Variants of a minibinder against an actinomycete polyketide cyclase

The target was a polyketide cyclase from Actinomycetes, possibly a single domain of the protein. Its site combined a strand available for backbone pairing, loops bearing aromatic residues and a largely hydrophobic helix.

Target sequence: MPDPTAHAQVHVNATPARVYALVSDLAGMASSAEEYSGGTWLDGATGPAVGARFKGRNRRGWRRWSTTSRVTDAQVERFAFEVKSFGLPVARWQYDIEPADGGCVLTESTWDLRPAWYRPITALGTGVGDRAAENQRNIEATLGRLKAAAEAG

Starting binder sequence: VFYFESDDPSGKEDRLRTLRAMRRVSRRSLRRVEAAGGPQGERLAATLRAMLENLEDEYEEVAR

Modelled complex:
Amino acid sequence: MPDPTAHAQVHVNATPARVYALVSDLAGMASSAEEYSGGTWLDGATGPAVGARFKGRNRRGWRRWSTTSRVTDAQVERFAFEVKSFGLPVARWQYDIEPADGGCVLTESTWDLRPAWYRPITALGTGVGDRAAENQRNIEATLGRLKAAAEAG
Amino acid sequence: VFYFESDDPSGKEDRLRTLRAMRRVSRRSLRRVEAAGGPQGERLAATLRAMLENLEDEYEEVAR
């Protein structure tokens, strides 16, 4: 795999299973993410499983957009999915959970997969000109909230 | 798929301006893809036409 476009990690004083349950919960992740505001499993899927698809809803200010994602990994050490818009690759998002003393280390990573010609269209549609910088800030905020949520329980 | 319609009238002109800009860039991209041709070009052109339909539908909804 090439290096992620953006990534960060945080130590979490909770079990890997607890953290996996949080990152793989489409409804719950809306409370931790910045742009992502909710999602719905598609085609009869009811939860995280390899090959399951979900529609993601996103917002930033007055802008709204939806995407379709396919889960590529659904196990305690990794939850990951690939995002498409209009059938075009947009991103891969990945959560890695590694056991560590006192709990686990949670890493969130993203790869920008947009073809070059699509980037200006999505910049206009989302209002984000520097997607890597925006994703880095969003990941850091999301990890802070996930840590707080995991440790509260 | 982009959704810019709102019951809140504030920002309507910003939404329309944004949709027009997205339409311009998408049309330019479509012209380049059509000129290049080939099987990959045909798939990409179909994608761009679908995006343009979404943008036109949204423009009409916002403009109402």

The 64-residue binder met the site with an N-terminal strand and two helices. Each mutant was made from the running best, initially the starting design, and compared with it. All structures and outcomes were computed predictions rather than measurements, and real binding may differ.

1. F4R scored below the starting design. In the binder's strand, F4 had rested against target W62, R63 and G125, whereas arginine found no lasting partner. Binder Y3 took over contact with those residues but left target W65, and binder V1 lost target F86. A charged, flexible side chain probably suited this patch less than a hydrophobic one.

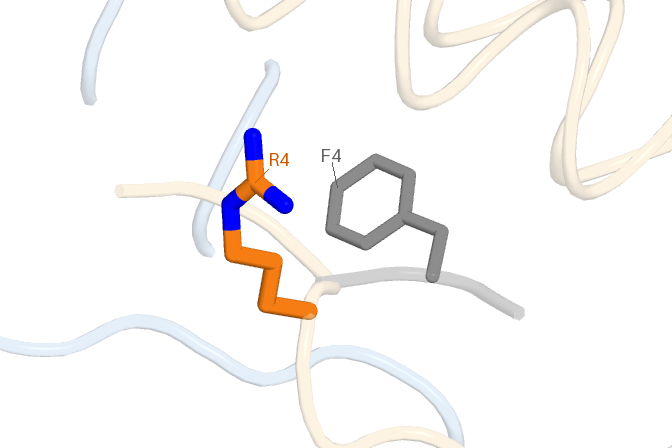
F4R is shown with the old binder laid onto the new pose, the old side chain gray and the new orange; target residues, blue in other close-ups, are too distant to appear. Dashes in these pictures mark polar contacts in a single prediction; the text follows the consensus of the predictions, so the two can differ.

2. Y3L, F4L and D14L together underperformed badly in silico. Strand position 3 lost its backbone hydrogen bond to target R64 and its packing with W65 and S66, while binder L4 kept only W62. In the binder's first helix, L14 engaged W62 more than aspartate had. Disrupted strand pairing was a plausible cause, though no single change could be blamed.

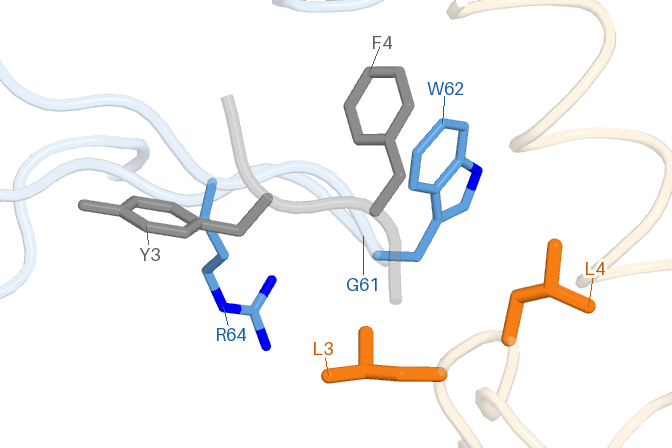
Y3L and F4L near target G61, W62 and R64, with the old binder overlaid on the new pose.

3. M51F scored level with the running best and was not kept. Methionine in the binder's second helix had touched target F86, W117 and Y118. The phenyl ring kept F86 and Y118 but traded W117 for I121, apparently an even exchange of hydrophobic surface.

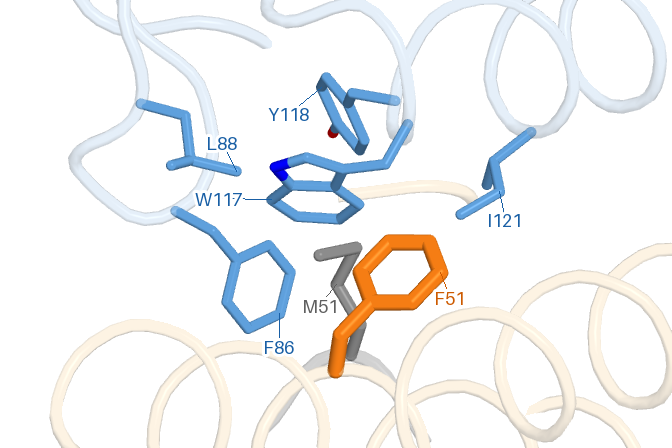
M51F among target F86, L88, W117, Y118 and I121.

4. The mutant combining Y3H, F4E and M22F scored far below the running best. It replaced aromatic strand residues with more polar ones and put a rigid ring in the first helix, where methionine had met target L124 and G125. The binder could not be placed reliably, so contacts could not explain the drop.

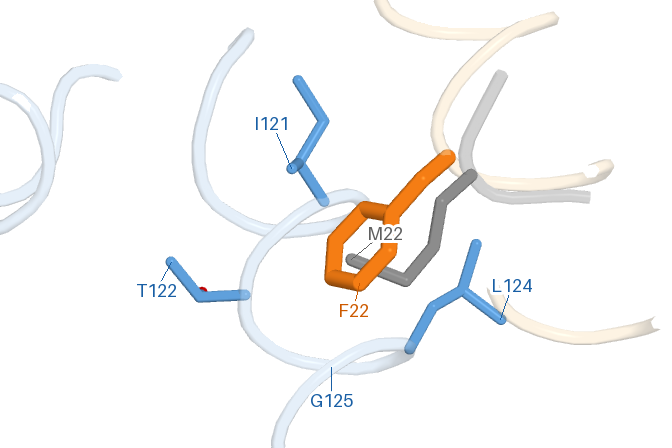
M22F with target I121, T122, L124 and G125.

5. With F2Y, F4E and A50Y, the binder underperformed by a wide margin in silico. Its F2 had lain against target W65, F86 and G125, but neither Y2 nor E4 held a stable contact. Y50, in the second helix, reached target G87. The binder shifted and lost its backbone hydrogen bonds to target S66 and R64. Added polarity may have unseated the strand, although the bulk at position 50 could also have contributed.

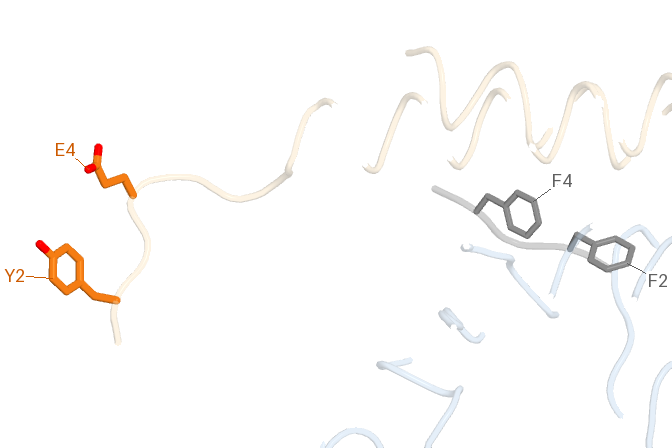
F2Y and F4E, with the old binder overlaid on the new pose and no target residue near enough to draw.

6. Combining Y3L, F4M and N54L gave a mutant that scored far below the running best. Binder L3 retained the backbone hydrogen bond to target R64 without tyrosine's packing, and M4 had no consistent partner. L54 touched target F86 as asparagine had. Elsewhere, binder V25 gained target L124 and binder M51 lost W117. Poorer strand packing may have mattered, but the changes were not separated.

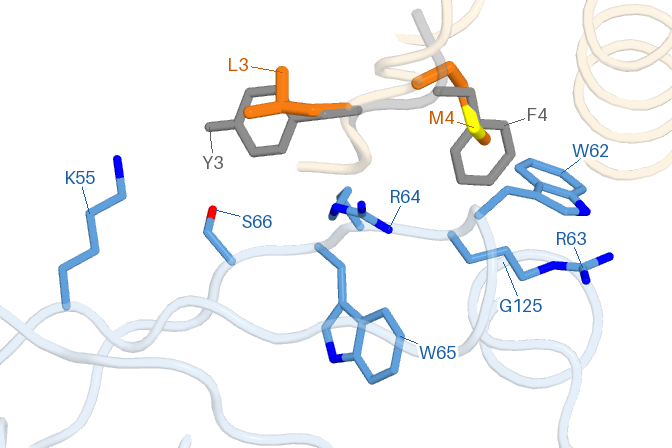
Y3L and F4M beside target W62, R63, R64, W65 and S66.

7. Y3T made little difference in silico and was not carried forward. Threonine, which is well suited to strands, preserved the backbone hydrogen bond to target R64 but gave up the ring's packing along R64, W65 and S66. Binder F4 also lost target R63, and binder L44 lost W117. Backbone pairing thus seemed more important at position 3 than a large side chain.

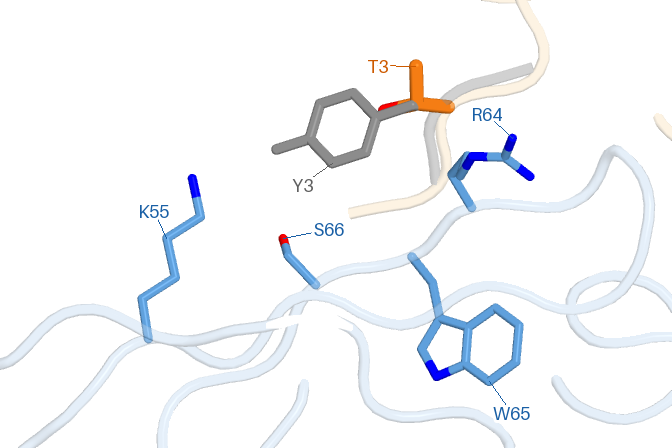
Y3T with target K55, R64, W65 and S66.

8. N54I underperformed the running best in silico. Both asparagine and isoleucine at this second-helix position lay against target F86, so the contacts did not explain the loss. Placing a more hydrophobic residue beside an aromatic ring was not enough to help.

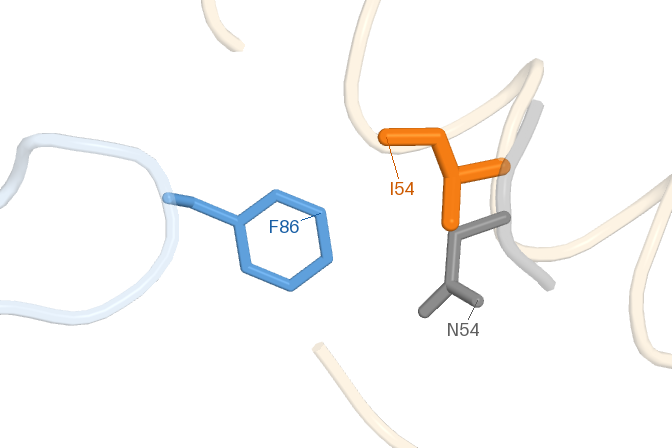
N54I next to target F86.

9. The F4W mutant scored below the running best. Tryptophan retained phenylalanine's contacts with target W62, R63 and G125, and added both packing with R64 and a hydrogen bond to its backbone. These gains did not account for the result; the larger indole may have fitted less comfortably beside the paired strands.

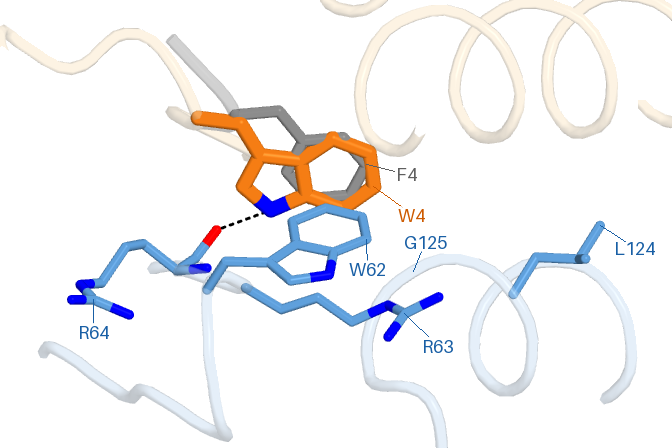
F4W among target W62, R63, R64, L124 and G125.

10. L44D scored far above the starting design and became the running best. Leucine in the binder's second helix had simply leaned on target W117, whereas aspartate kept that contact and added a hydrogen bond. Tryptophan is mostly hydrophobic, but its indole NH can donate to a carboxylate. That directional interaction probably helped fix this helix against the target.

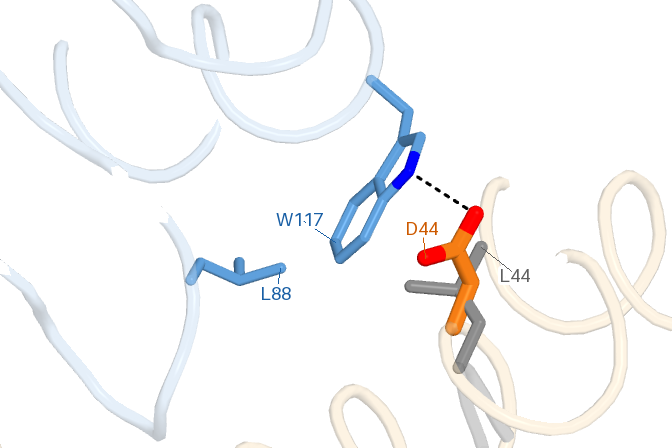
L44D with target L88 and W117.

11. F4L, made with D44 in place, scored about the same as the running best and was not adopted. Leucine touched target W62 and R63, as phenylalanine did in this background. Set beside the arginine and tryptophan results, this suggested that position 4 needed a hydrophobic side chain of moderate size, though not necessarily a ring.

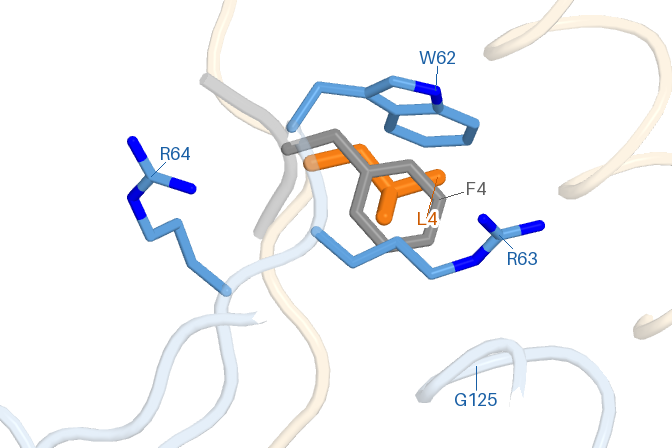
F4L beside target W62, R63, R64 and G125.

12. S26A performed on a par with the running best in silico and was set aside. Serine in the binder's first helix only grazed target I121, and so did alanine. The hydroxyl appeared to contribute little at this edge of the interface.

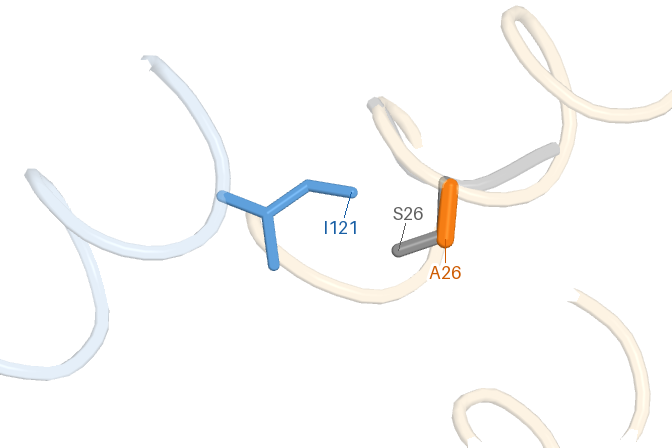
S26A near target I121.

13. R15M scored neither clearly above nor below the running best, which stayed in place. Arginine and methionine both lay against target W62 from the binder's first helix. The contact apparently did not depend on a positive charge, since a long nonpolar chain served as well.

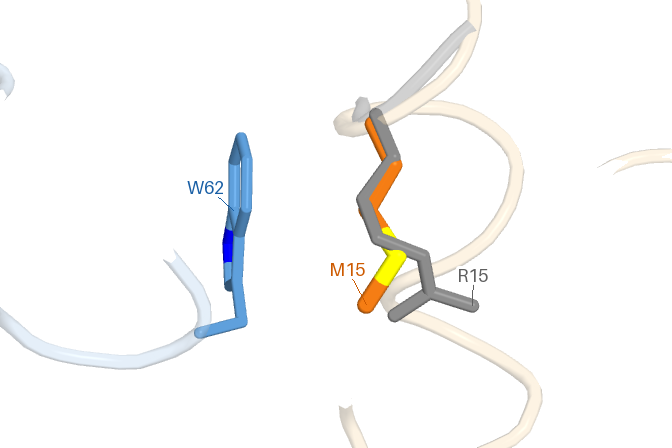
R15M next to target W62.

14. M51I outperformed the running best in silico and was carried forward with D44. Isoleucine kept methionine's contacts with target F86, W117 and Y118, and nearby binder T47 gained contact with W117. A compact, branched side chain may have fitted this aromatic cluster with less flexibility, letting the second helix settle against it.

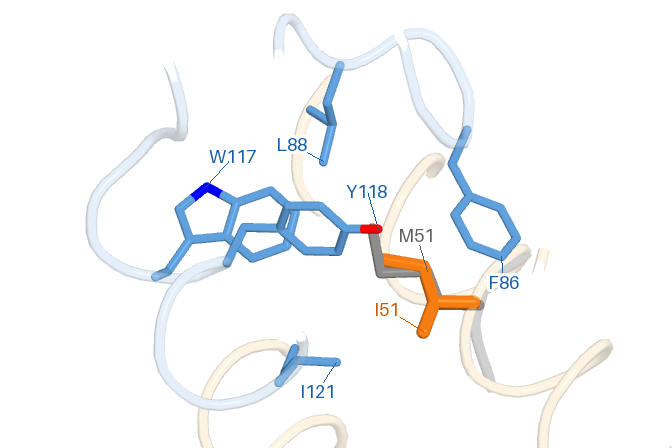
M51I among target F86, L88, W117, Y118 and I121.

15. The L48A mutant roughly matched the running best in silico and was not retained. Despite being shorter, alanine in the second helix still reached target W117. In the first helix, binder V25 gained target L124, binder S26 gained I121, and binder S29 formed a hydrogen bond to the W117 backbone. These adjustments may have offset the lost bulk.

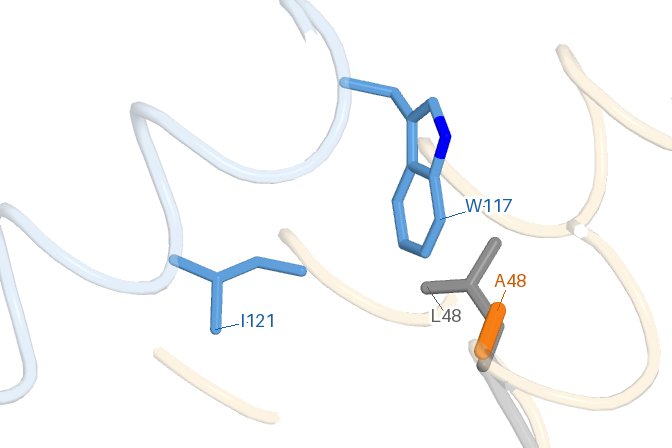
L48A with target W117 and I121.

16. I51Y scored below the running best. Like phenylalanine earlier, tyrosine touched target F86, Y118 and I121 but not W117. Binder V25 gained target L124 and binder S29 bonded to the W117 backbone. Along the binder's strand, F2 exchanged target F86 for T126, Y3 lost S66 and F4 lost G125. A ring seemed able to substitute for methionine here without reproducing the fit of isoleucine.

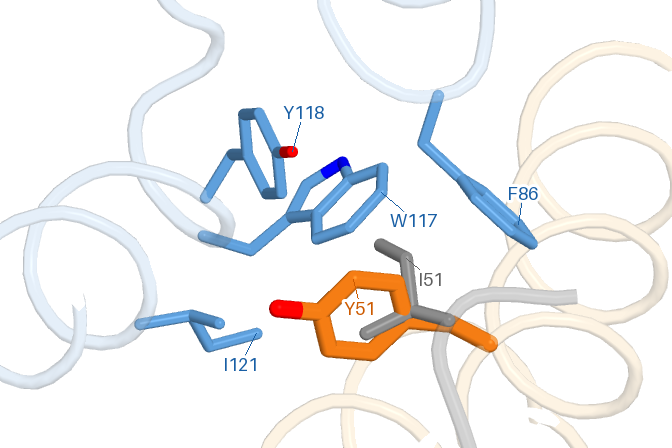
I51Y among target F86, W117, Y118 and I121.

17. R15Y, M22V and S26W, all in the binder's first helix, together underperformed severely in silico. Previously R15 had met target W62, M22 had covered L124 and G125, and S26 had just brushed I121. No dependable binding arrangement was predicted for the mutant. Shortening residue 22 or crowding the interface with rings could have been responsible, but the cause remained unresolved.

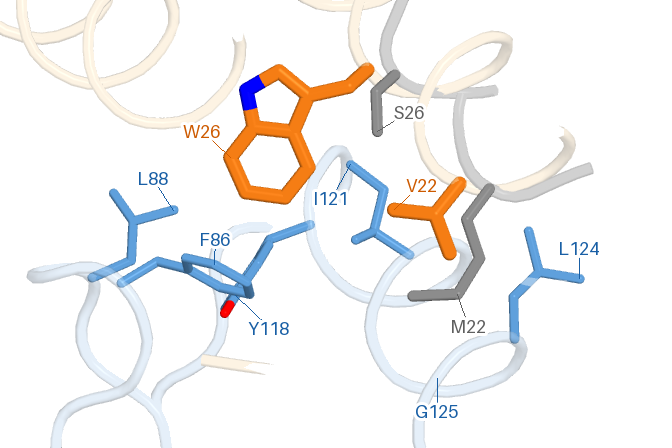
M22V and S26W with target F86, L88, Y118, I121, L124 and G125.

18. V1M, G11D and R15L jointly scored above the running best and were all kept. Binder M1 preserved the backbone hydrogen bond to target S66 but lost valine's contact with F86. In the first helix, L15 stayed against target W62 and D11 joined it, where glycine had made no lasting contact. Binder E5 gained a backbone hydrogen bond with W62, and binder F2 reached target I121, while Y3 stopped touching S66. Longer strand pairing and fuller enclosure of W62 plausibly helped, though no individual change could be credited.

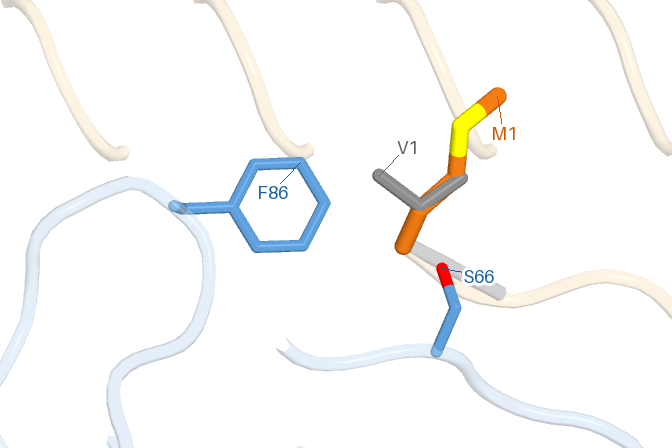
V1M beside target S66 and F86.

19. A21L scored about even with the running best and was not kept. Alanine in the binder's first helix already touched target L124, and leucine reached no additional partner. Extra hydrophobic bulk apparently offered little there.

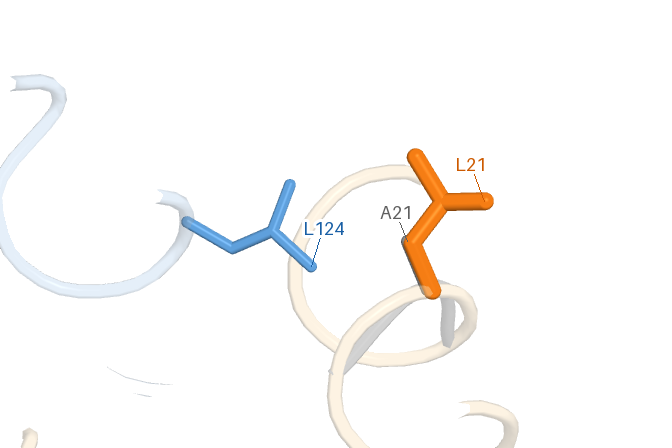
A21L next to target L124.

The best design overall was mutant 18, which carried V1M, G11D, R15L, L44D and M51I. It scored far above the starting design, and its interface was predicted with confidence.

Final binder sequence: MFYFESDDPSDKEDLLRTLRAMRRVSRRSLRRVEAAGGPQGERDAATLRAILENLEDEYEEVAR

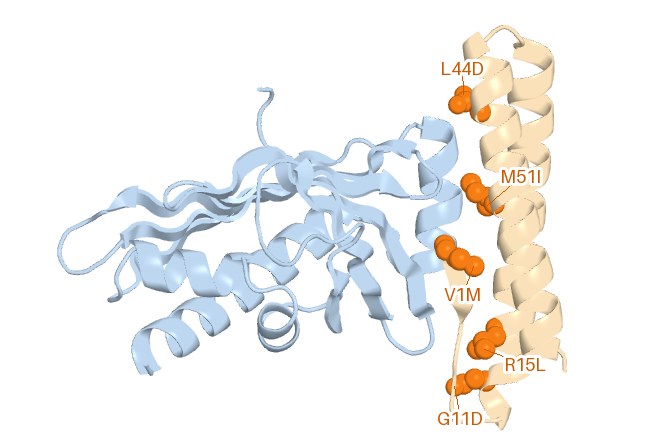
The whole final complex, with the target pale blue, the binder pale orange and side chains that differ from the start as orange spheres.

Against this target, the predictions favored a binder strand paired through the backbone of positions 1, 3 and 5 with target S66, R64 and W62. Binder F2 bridged target W65, F86 and the helix around I121. Position 3 accepted tyrosine or threonine, and position 4 did best with phenylalanine or leucine. In the binder's first helix, D11, L15 and T18 gathered around target W62, while nonpolar A21, M22 and V25 covered target P120, I121, L124 and G125.

In the second helix, the predictions favored aspartate at position 44 as a hydrogen-bond partner for target W117, isoleucine at 51 against F86, W117 and Y118, and asparagine over isoleucine at 54. They disfavored arginine or tryptophan at position 4, tyrosine in place of isoleucine at 51, and combined changes that stripped the strand of its packing or backbone pairing.